# Mutations at the interface of a minibinder and an E2 ubiquitin-conjugating enzyme

Target E2 enzyme: MSTPARRRLMRDFKRLQEDPPVGVSGAPSENNIMQWNAVIFGYAFLYYNCFVFSLGTFKLVIEFSEEYPNKPPTVRFLSKMFHPNVYADGSICLDILQNRWSPTYDVSSILTSIQSLLDEPNPNSPANSQAAQLYQENKREYEKRVSAIVEQSWNDS

Starting 65-residue minibinder: DSFAKVFLKHLKRFLKKVKKVVHKLAKNGEISDETAKEILKKIKKIAKHMKKWLYKIKKQDKKND

Modelled complex:
């Protein structure tokens, strides 16, 4: 019944319970350890005014295969996003989920990497060209769009 | 043991940290008392929404049984 992937996921969950990173949360679905629900809270505990704009509550689903941790999971935002590296379907352009995956990464490091990406977009991996353009060329409008998405995350059903 | 229990623990921890930072910034004069009040209102909204979402996820898990 217990597979290597399932045993590793139990370790990942134990680590999240015992040493949770600030601003992320994740756990397996009650009936399926191979599918997790997660939330990333806006990481902008920056000591500046953008702190408020980054208090979003962004919900994710993570799906593992029996090849985990040798293969990365798939990770997708359920919340509507406006970010240079997040596709319209909620999938994420992030190297550690793709060609730079390592079996040493766990769910805690995946979630913290995504949290960091939200604060520091990667210009070399555009997934949303409008968001990427605004981030680089019109920061004021980018922040307006992000603020609206943050508020929407508080009211999603 | 369940997502709801773990999530509520982490949510409470996170919101407590946010409240502490907000109070410190207001005390230091880095944000106005009015801004601090607005952020605390948003924290209440977040808590309410996340509890509603957890109820949905729990309902979904029962269906997928």
């Amino acid at each position: 019944m217990s597979t290597p992937a399932r045993r590793r996921l139990m370790r990942d969950f134990k680590r999240l319970q015992e040493d949770p990173p600030v601003g992320v949360s994740g756990a397996p679905s009650e009936n399926n350890i191979m599918q997790w629900n997660a939330v990333i809270f806006g990481y902008a505990f920056l000591y500046y005014n953008c702190f408020v704009f980054s208090l979003g509550t962004f919900k994710l689903v993570i799906e593992f295969s029996e090849e985990y941790p040798n293969k990365p999971p798939t990770v997708r935002f359920l919340s509507k996003m406006f970010h240079p590296n997040v596709y319209a379907d909620g999938s994420i352009c992030l190297d550690i989920l793709q060609n730079r995956w390592s079996p040493t990464y766990d769910v805690s490091s995946i979630l913290t990497s995504i949290q960091s990406l939200l604060d520091e977009p990667n210009p070399n991996s555009p997934a949303n060209s409008q968001a990427a353009q605004l981030y680089q060329e019109n920061k004021r409008e980018y922040e307006k769009r992000v603020s609206a998405i943050v508020e929407q995350s508080w009211n999603d059903s | 043991d369940s997502f709801a229990k773990v999530f509520l623990k982490h949510l409470k921890r996170f919101l407590k940290k946010v409240k502490k930072v907000v109070h410190k910034l207001a005390k230091n004069g880095e944000i106005s008392d009015e801004t601090a009040k607005e952020i605390l209102k948003k924290i209440k909204k977040i808590a309410k929404h996340m509890k509603k979402w957890l109820y949905k996820i729990k309902k979904q898990d029962k269906k997928n049984d």

The binder's two helices lay across a largely hydrophobic sheet on the target, including Val39, Phe41 and Thr57. Helix 1 also reached target Phe13 and Gln17, while helix 2 met the C-terminal region around target Trp154. Every structure and binding effect described here was computed, not measured. All mutations were made in the binder, each time starting from the running best.

## Helix 2 and the binder's C-terminus

The first mutant changed Ile46, which packed on target Thr57 and Trp154, to Leu, and Asp65, which hydrogen-bonded to target Asn31, to Glu. It scored below the starting design. The binder could not be placed with confidence, and neither mutation could be singled out.

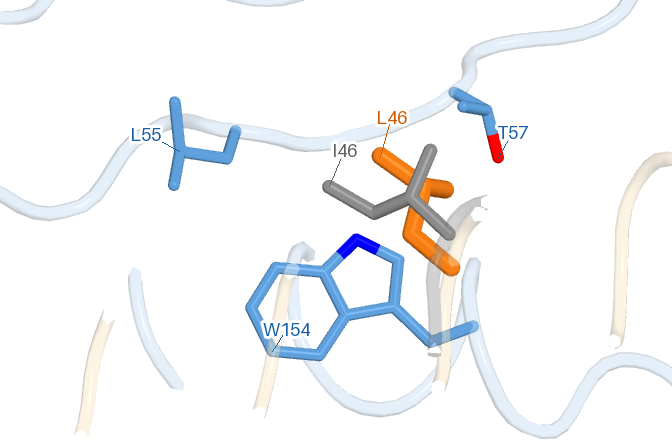
Ile46 to Leu near target Leu55, Thr57 and Trp154, with the old side chain gray, the new one orange and target residues blue. These views use one predicted model apiece and draw its polar contacts as dashes; some don't hold up in repeat predictions, and the text doesn't count them.

Ile46 to Ala altered the same contact with target Thr57 and Trp154, and was predicted to diminish binding. Again no reliable pose emerged. A methyl group is probably too small to fill this space.

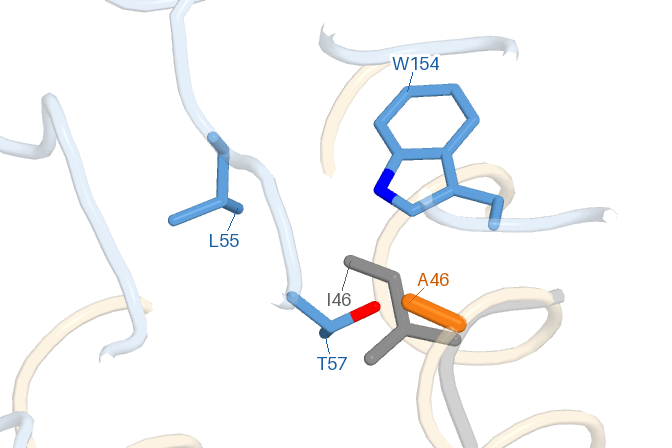
Ile46 to Ala beside target Leu55, Thr57 and Trp154.

## Helix 1 and positions along helix 2

His10 packed on target Pro20 and Ser25, hydrogen-bonding to Ser25 and the Leu16 backbone. The calculation disfavored His10 to Arg. The binding geometry became uncertain, perhaps because a long, charged side chain cannot replace a compact ring between these partners.

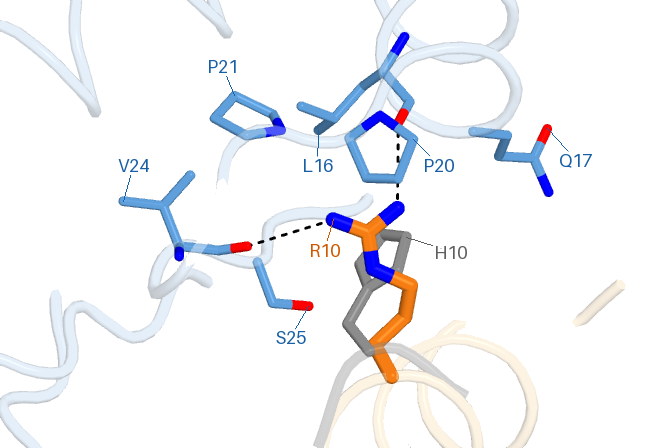
His10 to Arg among target Leu16, Pro20 and Ser25.

Phe3 to Leu was paired with Asp61 to Val. Phe3 had touched target Ala27 and Asn37, while Asp61 hydrogen-bonded to target Glu30 and Asn31, close to the like charge of Glu30. Predicted binding was essentially unchanged. Leu3 kept only Ala27 and Val61 packed on Glu30, so relief of repulsion may have offset the lost contacts.

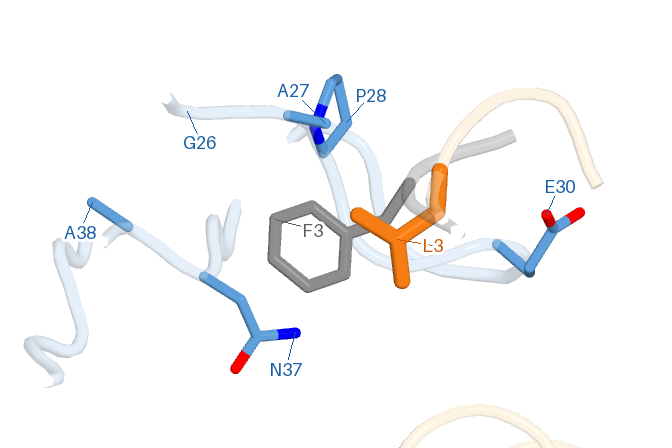
Phe3 to Leu near target Ala27, Pro28 and Asn37.

The next mutant combined Arg13 to Phe, at a residue that grazed target Pro20, with Ile46 to Leu, against target Thr57 and Trp154. It scored level with the running best. Binder Phe13 reached target Val22, and Leu46 packed on target Leu55 and Thr57. Leucine could therefore be accommodated at 46, at least in this combination.

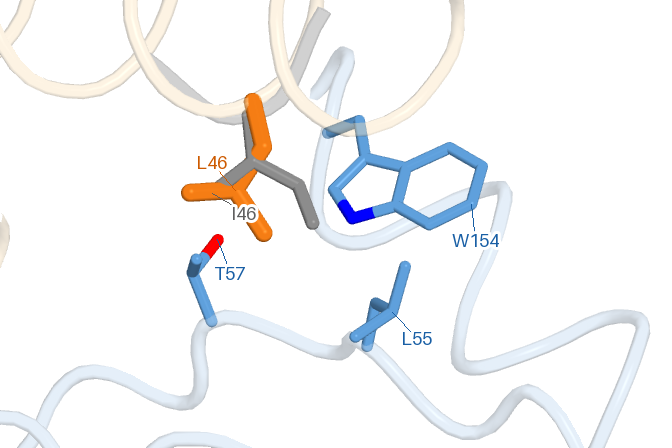
Ile46 to Leu with target Leu55, Thr57 and Trp154.

Val18, which packed on target Leu55, was changed to Glu, with little predicted effect. Glu18 touched target Ala44 instead. Its charge may have stayed solvated at the edge of the site.

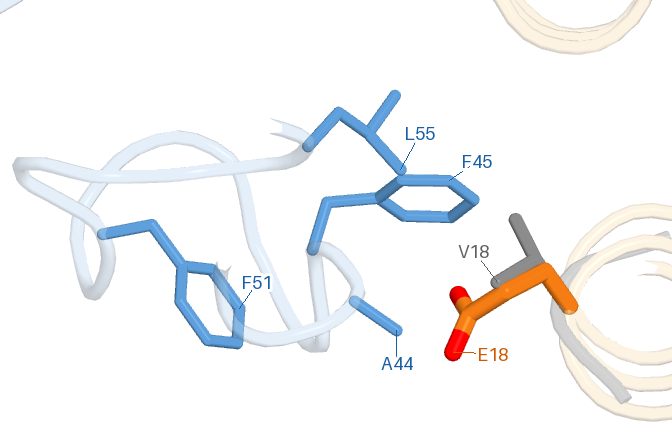
Val18 to Glu near target Ala44, Phe51 and Leu55.

Val6 to Leu, against target Phe13 and Gln17, was tried with Arg13 to Glu, beside target Pro20. The calculation showed no preference. Both kept the same partners, although binder His10 lost its hydrogen bond to target Leu16. Position 13 appeared too peripheral for its charge to matter much.

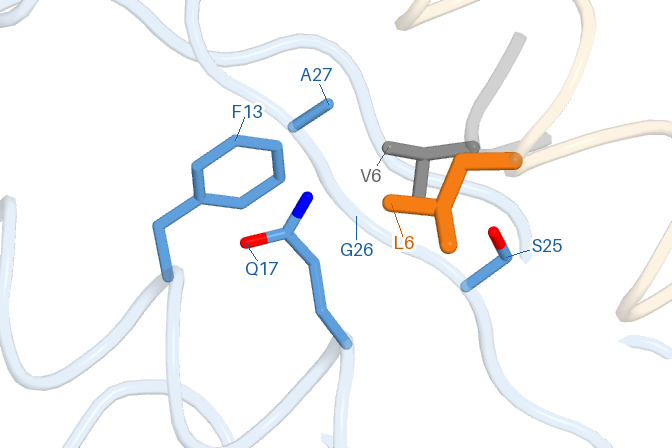
Val6 to Leu facing target Phe13 and Gln17.

Ile46 to Leu, at target Thr57 and Trp154, was next combined with His49 to Thr. His49 had hydrogen-bonded to target Lys59 and the backbone of Ser153, Trp154 and Asp156. The pair was predicted to destabilize the complex, and gave no dependable pose. Threonine may be too short to reach those partners, though its effect was not isolated.

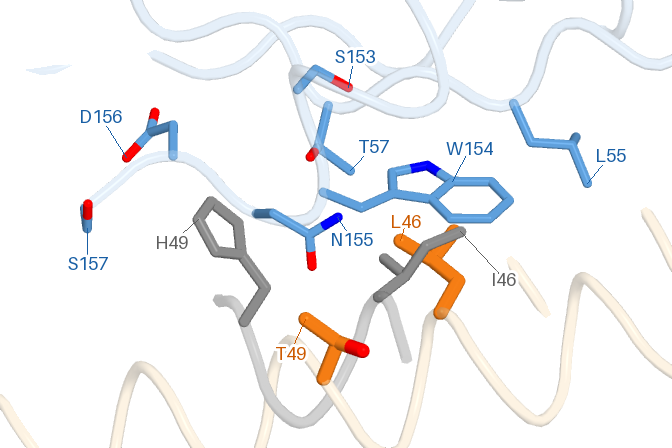
His49 to Thr and Ile46 to Leu near target Thr57, Trp154 and Asp156.

## The start of helix 1 and its neighbors

Val6 to Trp and Phe7 to Met replaced side chains packed on target Phe13 and Gln17, and on target Ser25 and Val39, respectively. This mutant was predicted to boost binding and became the running best. Trp6 additionally reached target Leu16, while Met7 lay across target Ser25 to Ala27 and Asn37 to Val39. A broad ring beside a flexible chain probably fitted the surface more closely, but the credit could not be divided.

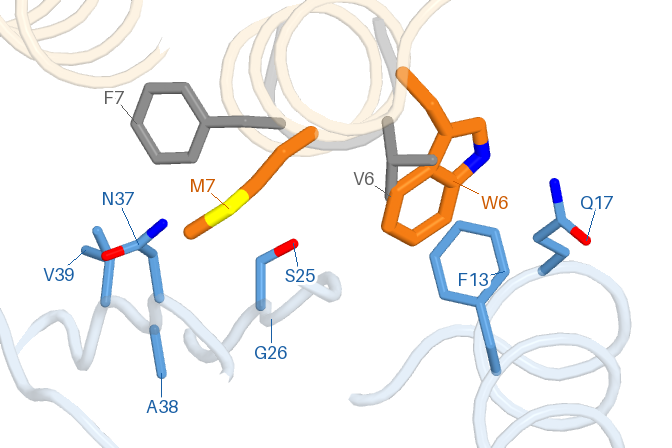
Phe7 to Met and Val6 to Trp against target Phe13, Gln17, Ser25 and Val39.

Phe3 now touched target Phe13, Ala27, Pro28 and Glu30, and Ile46 touched target Phe41, Leu55 and Trp154. Changing Phe3 to Tyr and Ile46 to Met left predicted stability about the same. Both retained their partners, as might be expected of chemically similar replacements.

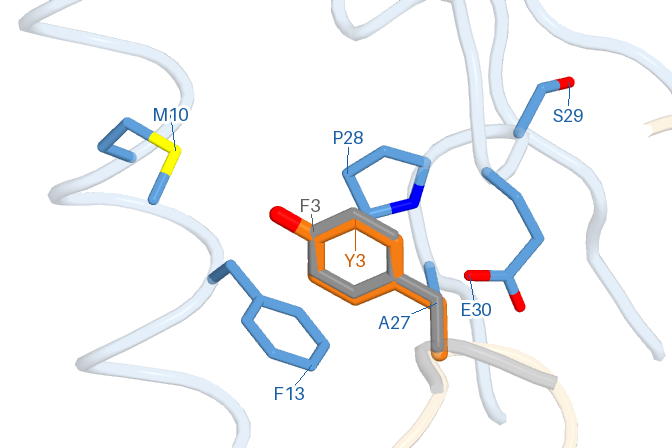
Phe3 to Tyr beside target Phe13, Ala27, Pro28 and Glu30.

Phe3 to Pro was then tested alone at that patch around target Phe13 and Pro28. It scored far above the running best and was carried forward. Pro3 kept just those partners, while binder His10, Phe14 and Ile43 gained packing on target Pro21, Leu55 and Phe53, respectively. Proline suits the first turn of a helix and may have let the binder settle differently; its own contacts did not explain the gain.

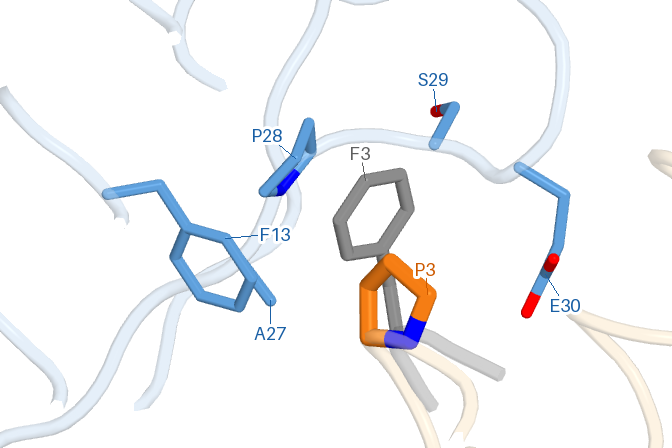
Phe3 to Pro next to target Phe13 and Pro28.

Ala4 to Lys was combined with Asp61 to Asn. Ala4 had brushed target Glu30, and Asp61 hydrogen-bonded to target Glu30 and Asn31. The mutant was neither favored nor disfavored by the calculation. Lys4 formed a salt bridge with Glu30, but Asn61 held no lasting contact, so the effects may have cancelled.

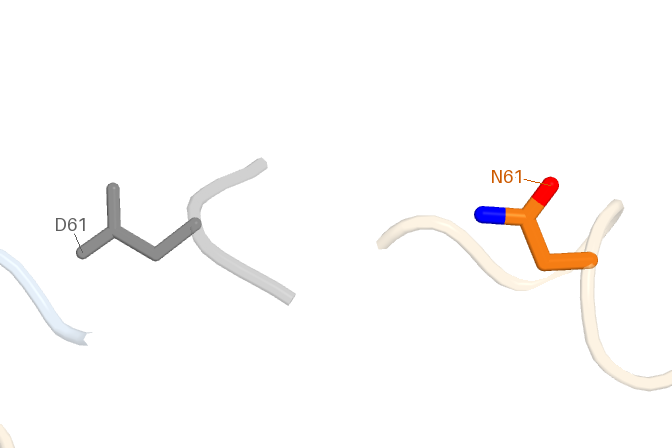
Asp61 to Asn, with the old binder overlaid on the new pose and no target residue near enough to draw.

## The middle of both helices

Ile46 to His and His49 to Leu swapped polar and nonpolar character. Ile46 had packed on target Leu55, Thr57 and Trp154, and His49 had hydrogen-bonded to target Lys59, Ser153 and Asp156. The complex was predicted to be strongly destabilized. His46 hydrogen-bonded to Thr57 and Trp154 but left Leu55, and Leu49 only packed on Trp154. Each side chain probably had the wrong chemistry for its surroundings.

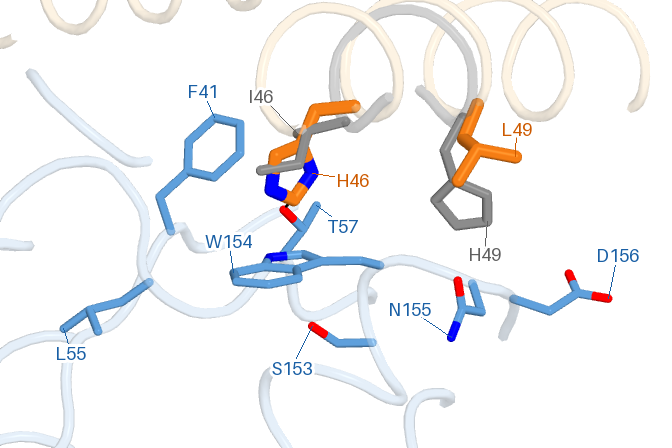
Ile46 to His and His49 to Leu near target Leu55, Thr57, Trp154 and Asp156.

Leu11 packed on target Ser25, Val39 and Phe41, and Phe14 on target Val22, Gly23, Phe41 and Leu55. Leu11 to His with Phe14 to Gln scored far below the running best. Both retained packing only on Phe41. A new hydrogen bond from Gln14 to the target Val24 backbone apparently could not repay the lost hydrophobic burial.

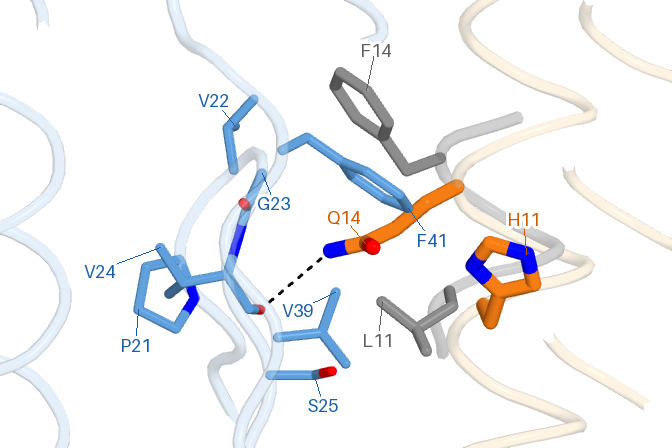
Phe14 to Gln and Leu11 to His over target Val24, Val39 and Phe41.

Val21, which had no persistent partner, was changed to Glu, together with His49 to Asn at target Lys59 and the C-terminal backbone. The calculation favored this mutant, and both mutations were kept. Glu21 only grazed target Leu46, whereas Asn49 hydrogen-bonded to Lys59 and the Trp154 backbone. Binder Ile46 also gained target Phe53. The small amide may have preserved polar pairing while allowing closer packing, but it was not tested alone.

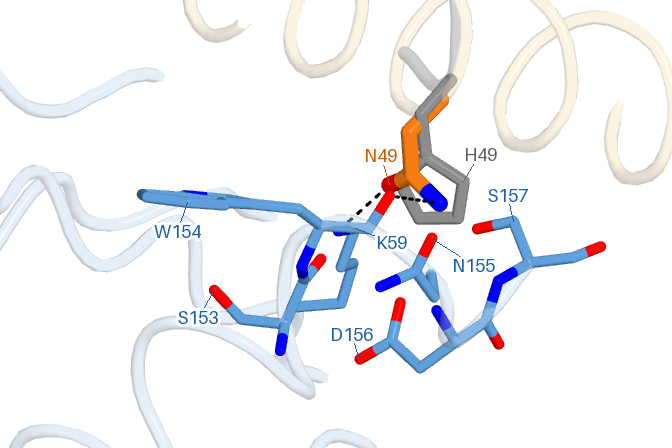
His49 to Asn beside target Lys59 and Trp154.

Met50 to Phe, at a residue resting on target Thr57, made little difference to predicted binding. The ring added target Val39, Phe41 and Lys59, but binder Ile46 lost target Phe53 and Leu55. Packing seemed to be redistributed without net gain.

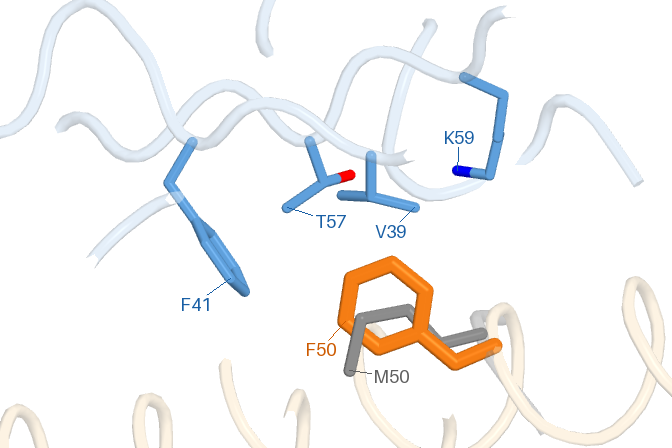
Met50 to Phe over target Val39, Phe41, Thr57 and Lys59.

Glu21 to Ser, at the glancing contact with target Leu46, scored on a par with the running best. Ser21 found no regular partner. Glutamate thus seemed dispensable, pointing to Asn49 as the likelier source of the earlier gain.

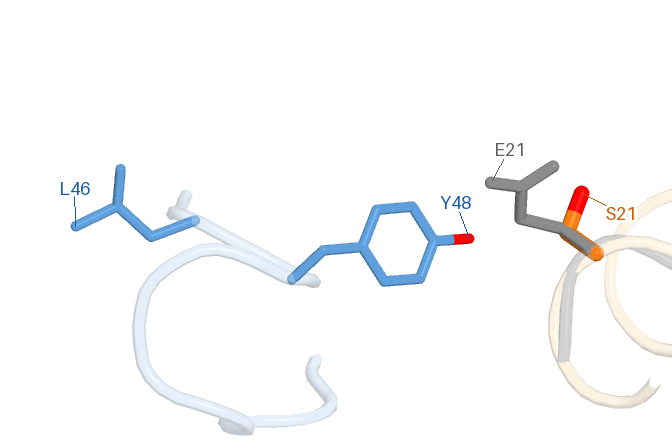
Glu21 to Ser near target Leu46 and Tyr48.

## The interface as a whole

The best design carried Pro3, Trp6, Met7, Glu21 and Asn49. It scored far above the starting design, with a confidently predicted interface.

Its sequence: DSPAKWMLKHLKRFLKKVKKEVHKLAKNGEISDETAKEILKKIKKIAKNMKKWLYKIKKQDKKND

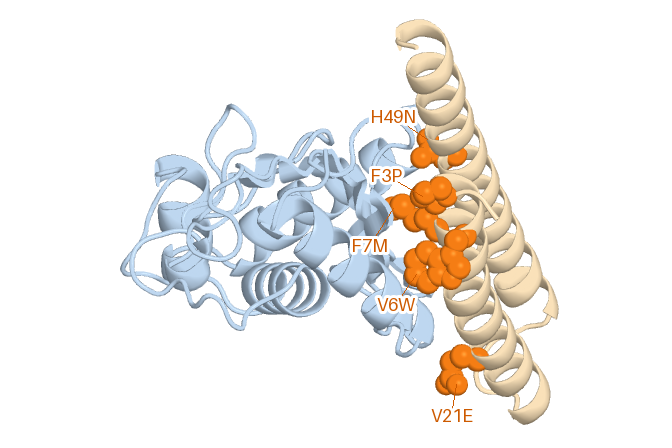
The final complex, with the target pale blue, the binder pale orange and side chains that differ from the start as orange spheres.

The predictions favored a hydrophobic center with specific polar contacts at its borders. On helix 1, this meant Pro3 by target Phe13 and Pro28, the pairing of bulky Trp6 against the target helix with flexible Met7 across the sheet, His10 hydrogen-bonded to target Ser25, and nonpolar Leu11 and Phe14 over target Phe41. On helix 2, they favored a sizeable aliphatic residue at 46, against target Leu55, Thr57 and Trp154, and a hydrogen-bonding residue such as Asn at 49, reaching target Lys59.

Binder positions 13, 18, 21 and 50 appeared more permissive. The calculations argued against Ala at 46, Arg at 10, polar residues at both 11 and 14, and reversed polarity at 46 and 49. Thr49 and Glu65 were each disfavored in combination with Leu46.